# Shaping a nanobody against the acetolactate synthase small subunit

An arginine stands on a loop just past the end of a helix, with an isoleucine and a tyrosine immediately before it. This pairing of charge and hydrophobic surface marks our site on the small subunit of an archaeal acetolactate synthase.

Target sequence: MSTSKRKSSDTRVPIALLVYDHPGVMMKVTGLFARRGFNIASISVGHSEREGFSRITIVAEGDEATIEQIIKQLNKLVDVVKVQHLHPDRSTMREFALVKVDVKDNQARQEIMTLVEIYRGKVIDVTTKTMTVEVSGSEQKVDSFIDLLSEFVHIKEIVRSGLVALLRGEESITLD

Starting nanobody (VHH): EVQLVESGGGLVQAGGSLRLSCVASGITISNNIMAWYRQPPGNERDWVATIYGGKTLYADSVKGRFTVSRDNAKNTLYLQMNSLEPEDTATYYCWDIENEIWGQGTLVTVSS

A model of the two together, with the target as the first chain:
Amino acid sequence: MSTSKRKSSDTRVPIALLVYDHPGVMMKVTGLFARRGFNIASISVGHSEREGFSRITIVAEGDEATIEQIIKQLNKLVDVVKVQHLHPDRSTMREFALVKVDVKDNQARQEIMTLVEIYRGKVIDVTTKTMTVEVSGSEQKVDSFIDLLSEFVHIKEIVRSGLVALLRGEESITLD
Amino acid sequence: EVQLVESGGGLVQAGGSLRLSCVASGITISNNIMAWYRQPPGNERDWVATIYGGKTLYADSVKGRFTVSRDNAKNTLYLQMNSLEPEDTATYYCWDIENEIWGQGTLVTVSS
Repeated sequence: MSTSKRKSSDTRVPIALLVYDHPGVMMKVTGLFARRGFNIASISVGHSEREGFSRITIVAEGDEATIEQIIKQLNKLVDVVKVQHLHPDRSTMREFALVKVDVKDNQARQEIMTLVEIYRGKVIDVTTKTMTVEVSGSEQKVDSFIDLLSEFVHIKEIVRSGLVALLRGEESITLD
Repeated sequence: EVQLVESGGGLVQAGGSLRLSCVASGITISNNIMAWYRQPPGNERDWVATIYGGKTLYADSVKGRFTVSRDNAKNTLYLQMNSLEPEDTATYYCWDIENEIWGQGTLVTVSS
């Protein structure tokens, strides 16, 4: 059942890229988004399982037509070997975050420790005035952790990795 | 089918108590981070409480009045609400953060 017009609100869509690990590839990929006005909510990059190749995970924002164009344009780039839309029900996705908070007293410290335990995170650094904690998991888990942390203390600094993602099951985004 | 179903809402006078239940089917919630949220009429959804294992956290507005608990044998999450105030009027939702599943909600109305 379709609507009478396309949804005007943007959605967040994770896209996997397998690319040749050449110095200019990131410029080509991000340049495409910049030139076309496509929004990037997050991007992660790292070496893949095969030497000379990297895996990029981009979370793009846009309506359906925009996402289709993004994928089409990415497939045209010389160094891009594979492009795949990662659907949440068929993919596993994780994010890592480090969060630095101001700690005013021992009560705040205890509340942070309890939250860290609930979220199976870790305390990485402690000073007389601050704590740095880590959490990993789904984007929703990381978001929830940060939201709840802000209920108890002032968040001084957040660093998030962006999503990394794989297809579930036997399917892979690899060289054929 | 995977779902969370809340129940136990209703109309109660200020100072009264209610116990909400959230029954999970198609998934096991025993080792998941579970939460209660509420949405007051015409407002955004607010965090109420979170539980993992035996550890709990509460929003300041409900501390000392609300208790979250879990019965793993029944695959059920509970919210015991005591000393209810009109400001607690909301639709209450349970959330399984690990499986990213929300319940449909149960309405709690607290009259003055």

All structures and binding changes here come from a computational model that assesses predicted interfaces, and none is measured. Residues are numbered sequentially along each chain, not by an antibody scheme.

Every mutation is in the binder. Each candidate is built from, and compared with, the reference: the best design so far, initially the starting nanobody.

## Lys55His

Problem: Suppose we swap in Lys55His in CDR2. Is that an upgrade for predicted binding?

Solution: No, a downgrade. Lys55 lies against the target's Glu117 and Ile118, whereas the histidine candidate cannot be placed reliably. A short, rigid ring may follow this surface less well than lysine's flexible chain.

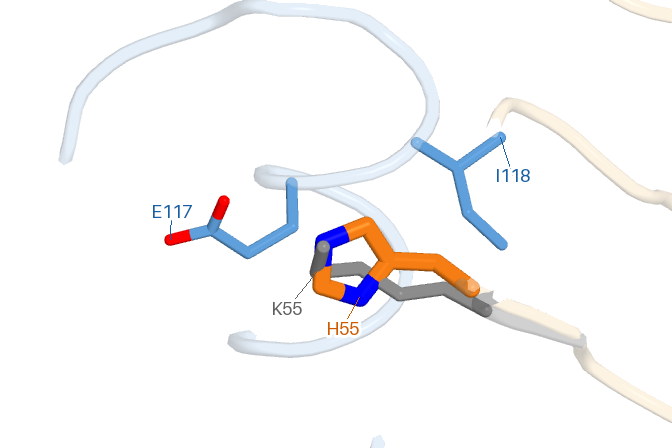
Lys55His beside the target's Glu117 and Ile118, with the old side chain gray, the new one orange and target residues blue. Each close-up shows one of several predicted models, with close polar atoms joined by dashes; the text follows the consensus of the predictions, so the two can differ.

## Ile33Val

Problem: What is Ile33Val, in CDR1, likely to do to binding?

Solution: Likely next to nothing. Ile33 touches the target's Ile118 and Tyr119. With valine the binder adopts a different pose, in which this residue meets Tyr119 and Leu148. One hydrophobic contact seems to stand in for another, and the reference keeps isoleucine.

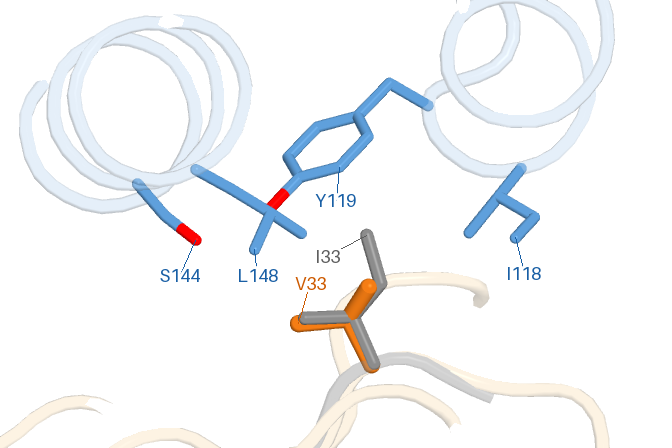
Ile33Val near the target's Ile118, Tyr119 and Leu148, with the old binder laid onto the new pose.

## Tyr52Phe

Problem: Can you say what Tyr52Phe, in CDR2, does to the modelled interaction?

Solution: It loosens the interaction. Tyr52 rests on the target's Ile118 and Arg120, and without its hydroxyl no dependable pose emerges. A polar tip may matter here, although the tyrosine shows no hydrogen bond to confirm that.

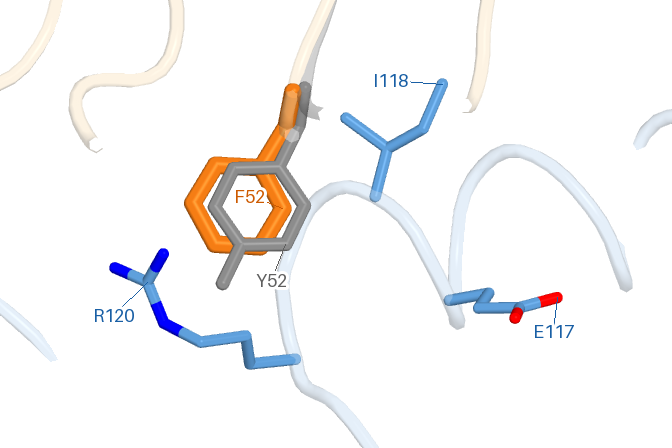
Tyr52Phe beside the target's Glu117, Ile118 and Arg120.

## Tyr52Ser

Problem: Would Tyr52Ser be an upgrade for predicted binding?

Solution: No, a downgrade, and the binder's placement becomes uncertain. Serine keeps a hydroxyl but is probably too short to cover the target's Ile118 and Arg120 as tyrosine does.

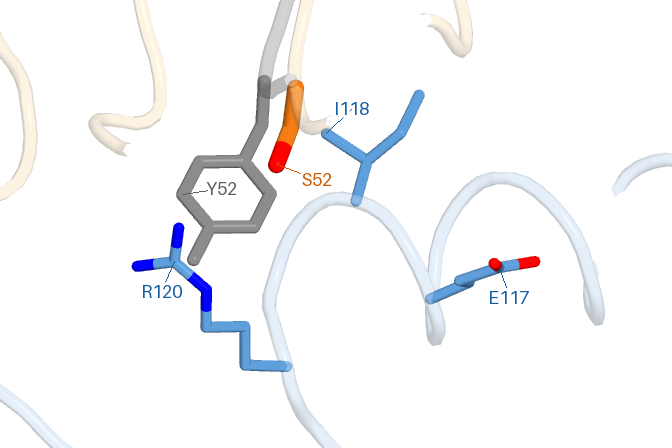
Tyr52Ser near the target's Ile118 and Arg120.

## Tyr52Pro

Problem: How is Tyr52Pro likely to affect binding?

Solution: It is likely to diminish it, and the model settles on no clear arrangement. Proline gives up the reach toward the target's Ile118 and Arg120, and its constrained backbone may also distort CDR2.

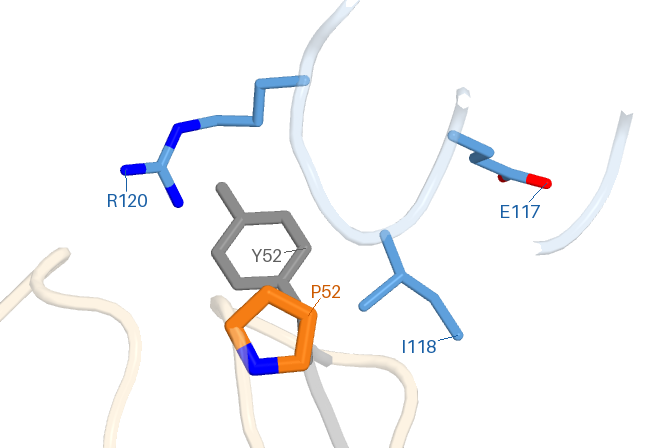
Tyr52Pro with the target's Glu117, Ile118 and Arg120.

## Ile33Asn

Problem: What does Ile33Asn do to the computed interaction?

Solution: It loosens it, leaving the pose in doubt. Isoleucine offers a hydrocarbon surface to the target's Ile118 and Tyr119. Asparagine's amide would plausibly lose water there without finding hydrogen-bond partners in return.

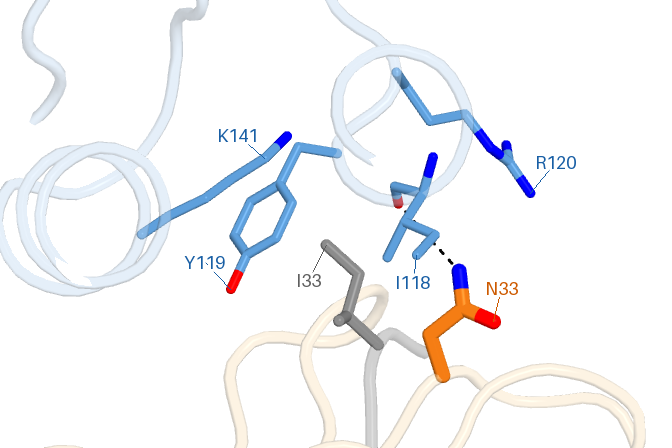
Ile33Asn beside the target's Ile118 and Tyr119.

## Leu57Phe

Problem: Suppose we put Leu57Phe into CDR2. Does the model see an upgrade?

Solution: No, a downgrade. Leu57 nestles against the target's Thr114, Leu115 and Phe152, while the phenylalanine candidate has no trustworthy pose. The ring is hydrophobic too, so its size or flat shape may be the obstacle.

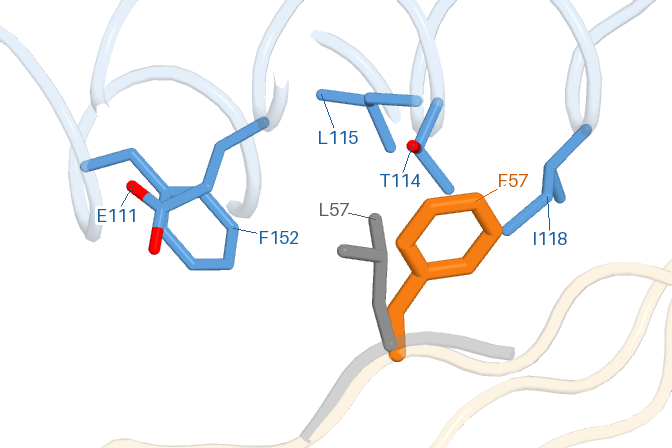
Leu57Phe, laid onto the reference pose, near the target's Thr114, Leu115 and Phe152.

## Tyr52Val

Problem: What is Tyr52Val likely to do to binding?

Solution: Likely diminish it. Tyrosine's contacts with the target's Ile118 and Arg120 give way to an unresolved placement. Together with the other replacements so far, this suggests that the position needs both length and a polar end.

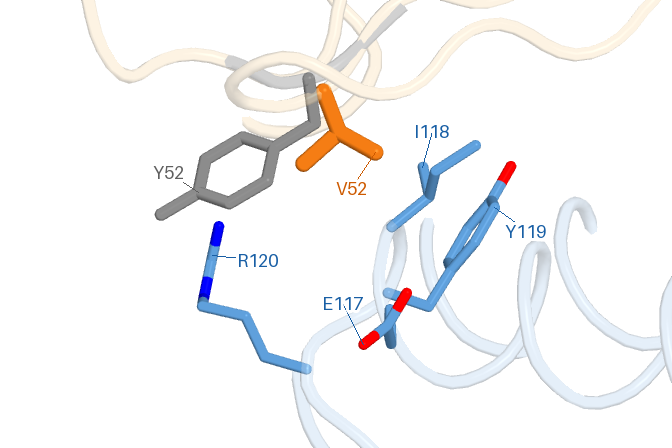
Tyr52Val, laid onto the reference pose, near the target's Ile118 and Arg120.

## Leu57Val

Problem: Can you say what Leu57Val does to the predicted interaction?

Solution: It loosens it, and no convincing complex results. Valine is one carbon shorter and may fall short of the target's Leu115 and Phe152. With a larger and a smaller residue both faring worse, leucine looks closely matched to this spot.

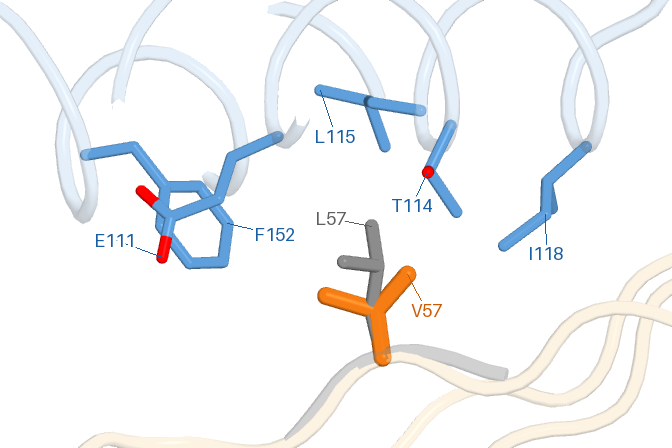
Leu57Val, laid onto the reference pose, facing the target's Thr114, Leu115 and Phe152.

## Thr56Val + Glu98Tyr

Problem: Suppose we combine Thr56Val + Glu98Tyr. Is that an upgrade in the model?

Solution: No, a downgrade, with no reliable pose. Thr56 in CDR2 only grazes the target's Thr114 and Ile118, while Glu98 in CDR3 forms a salt bridge with its Arg120. Removing that negative charge is a plausible cause, but the two mutations cannot be separated here.

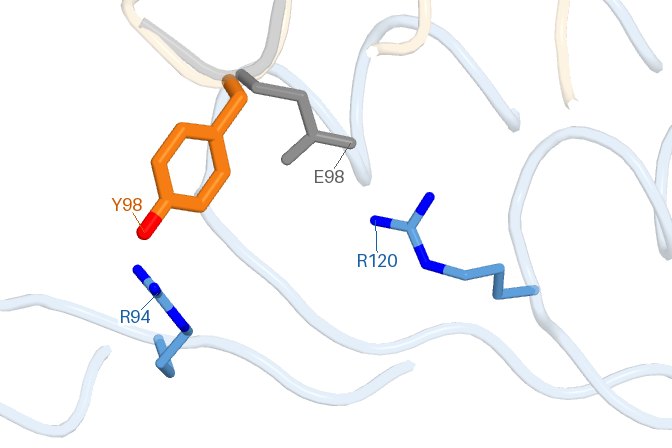
Glu98Tyr, laid onto the reference pose, near the target's Arg120.

## Ile33Tyr + Leu57Trp

Problem: What is Ile33Tyr + Leu57Trp likely to do to binding?

Solution: Likely diminish it, and where the binder sits becomes unclear. Large rings replace the aliphatic side chains that meet the target's Ile118 and Tyr119 (position 33) and its Thr114, Leu115 and Phe152 (position 57). Crowding at either place, or both, could be responsible.

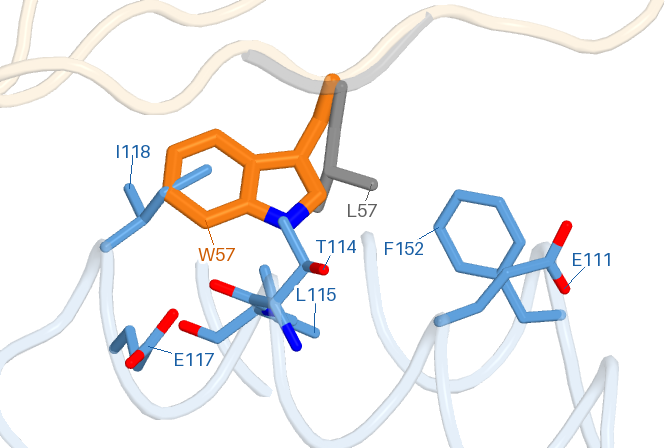
Leu57Trp, laid onto the reference pose, near the target's Thr114, Leu115 and Phe152.

## Lys55Leu

Problem: What does Lys55Leu do to the modelled interaction?

Solution: It tightens the interaction. Leucine touches the same target residues as lysine, Glu117 and Ile118, so the contacts alone do not explain the gain. Lysine makes no salt bridge with Glu117, which suggests that its hydrocarbon portion is what counts. Leucine may supply that surface better than lysine or the polar ring of histidine. This candidate becomes the reference.

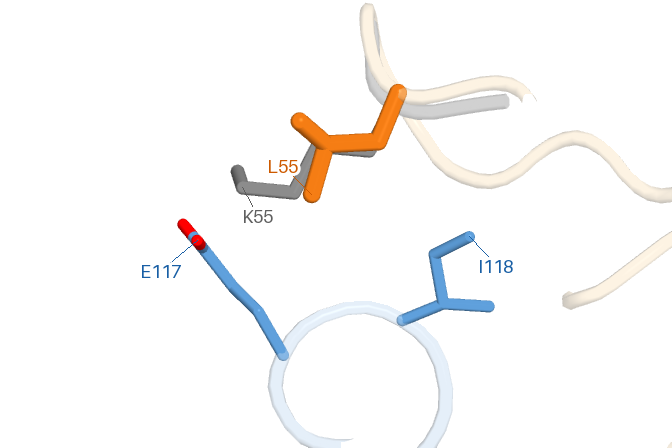
Lys55Leu against the target's Glu117 and Ile118.

## Tyr52Arg

Problem: Suppose we now swap in Tyr52Arg. Is that an upgrade for predicted binding?

Solution: Yes, a large upgrade. Arginine retains tyrosine's contacts with the target's Ile118 and Arg120 and adds hydrogen bonds to the backbone of its Glu117 and Ile118. Elsewhere, the backbone of the binder's Asn31 gains a hydrogen bond to Arg120, and the binder's Glu98 gains a salt bridge with the target's Lys141.

Carbonyl oxygens at the end of a helix often lack partners, and arginine has the length and the donors to reach them. That benefit apparently outweighs placing a positive charge close to Arg120. The new reference carries Tyr52Arg + Lys55Leu.

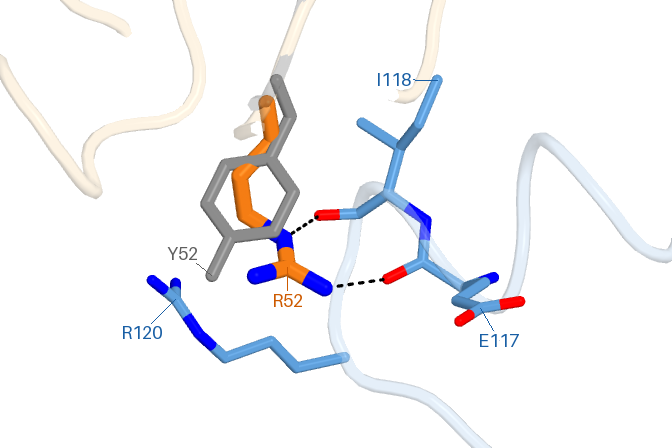
Tyr52Arg beside the target's Glu117, Ile118 and Arg120.

## Ile33Leu

Problem: What is Ile33Leu likely to do to binding?

Solution: Likely diminish it. In the current reference, Ile33 touches the target's Ile118, Tyr119 and Lys141, but leucine misses Lys141. The binder's Leu57 also loses the target's Phe152, and its Glu100 shifts from the target's Gln140 to Ser138. Branching next to the backbone, shared by isoleucine and valine, may suit this position best.

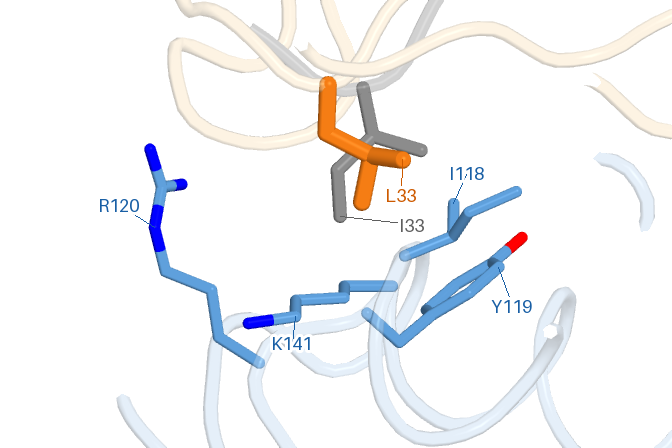
Ile33Leu among the target's Ile118, Tyr119 and Lys141.

## Ile97Val

Problem: Can you say what Ile97Val, in CDR3, does to the computed interaction?

Solution: Nothing notable; the interaction holds. Ile97 now touches the target's Lys141, and valine touches both that residue and Tyr119. The binder's Leu57 also picks up the target's Glu111. These extra contacts bring no clear gain, so the reference keeps isoleucine.

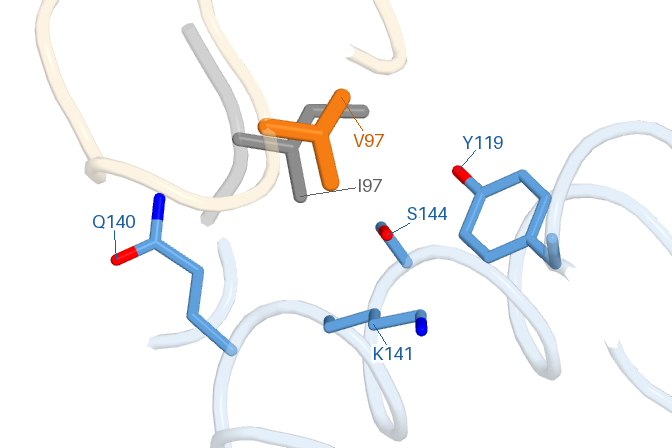
Ile97Val near the target's Tyr119 and Lys141.

## Leu57Arg

Problem: Would Leu57Arg be an upgrade for predicted binding?

Solution: No, a downgrade. In this reference, leucine contacts the target's Thr114, Leu115, Ile118 and Phe152. Arginine keeps Thr114 and Ile118, reaches Glu111, and hydrogen-bonds to Thr114 and the Glu111 backbone, but it gives up Leu115 and Phe152.

The binder's Lys63 also loses its salt bridge with Glu111, while its Glu100 gains contact with the target's Ser138. The new hydrogen bonds apparently cannot repay the lost hydrophobic fit and charge pair.

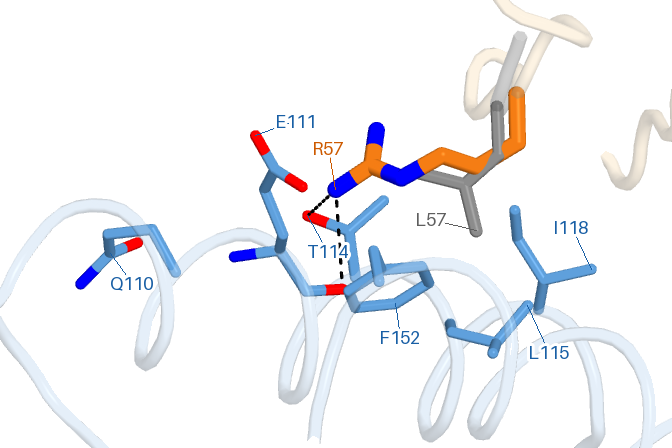
Leu57Arg with the target's Glu111, Thr114, Leu115, Ile118 and Phe152.

## Arg52Trp

Problem: How is Arg52Trp likely to affect binding?

Solution: It is likely to diminish it sharply, and no credible pose remains. Tryptophan is large, but its rigid ring system probably cannot reproduce arginine's hydrogen bonds to the backbone of the target's Glu117 and Ile118.

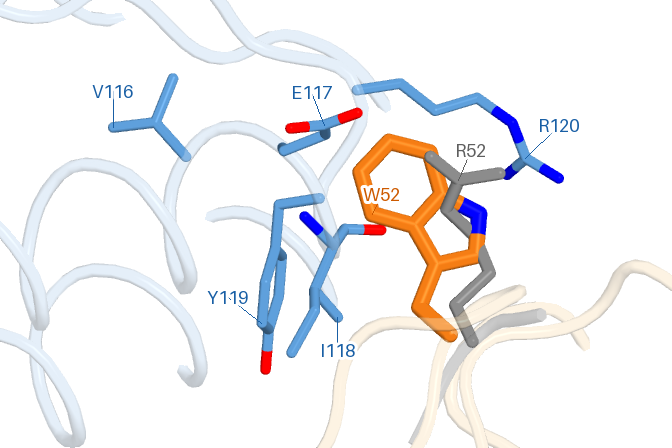
Arg52Trp, laid onto the reference pose, near the target's Glu117, Ile118 and Arg120.

## Glu98Asp + Glu100Asn

Problem: What does Glu98Asp + Glu100Asn, both in CDR3, do to the modelled interaction?

Solution: It tightens the interaction. Glu98 forms salt bridges with the target's Arg120 and Lys141, whereas Asp98 keeps the Arg120 bridge and no longer touches Lys141. Asn100 rests on the target's Gln140 as Glu100 does, and the binder's Leu57 gains contact with the target's Glu111.

These contacts do not readily explain the improvement. Shorter side chains or a smaller negative charge might help, but neither mutation can be credited alone. Both enter the reference.

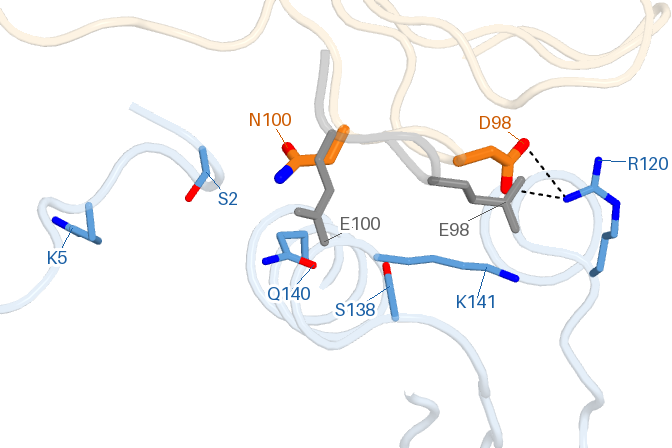
Glu98Asp + Glu100Asn near the target's Arg120, Gln140 and Lys141.

## The resulting design

The best design overall carries Tyr52Arg + Lys55Leu + Glu98Asp + Glu100Asn. Its interface is modelled with confidence, and it is predicted to bind far better than the starting nanobody.

Final sequence: EVQLVESGGGLVQAGGSLRLSCVASGITISNNIMAWYRQPPGNERDWVATIRGGLTLYADSVKGRFTVSRDNAKNTLYLQMNSLEPEDTATYYCWDIDNNIWGQGTLVTVSS

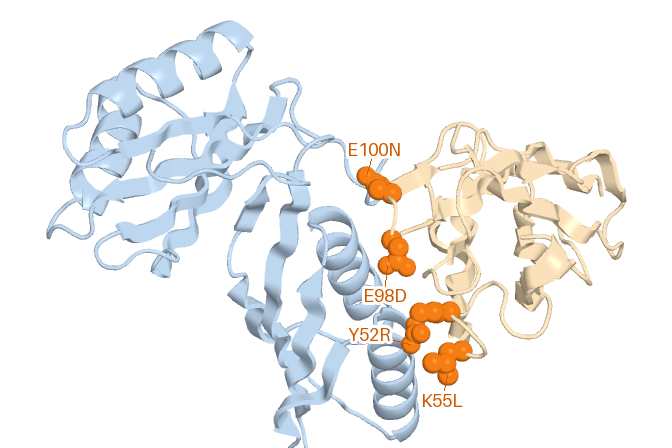
The whole final complex, with the target pale blue, the binder pale orange and the side chains that differ from the start as orange spheres.

## What this target wants from a binder

The predictions favor a long hydrogen-bond donor at binder position 52, where arginine reaches the backbone of the target's Glu117 and Ile118. They disfavor short residues there, along with phenylalanine and tryptophan.

Nearby, they favor aliphatic side chains of well-matched shape. Leu55 covers the target's Glu117 and Ile118, and Leu57 fits against its Thr114, Leu115, Ile118 and Phe152. Isoleucine at binder positions 33 and 97 meets the target's Tyr119 and Lys141, with valine about as good at either. The framework's Trp47, never varied, lies on the target's Leu148 and Phe152.

The favored design also keeps salt bridges from Asp98 to the target's Arg120 and from Lys63 to its Glu111, with neutral Asn100 beside its Gln140. Asp98 and Asn100 are supported only as a pair.

The predictions argue against histidine at binder position 55, asparagine or leucine at 33, and phenylalanine, valine or arginine at 57. Added hydrogen bonds look most useful on this target when the existing hydrophobic contacts survive.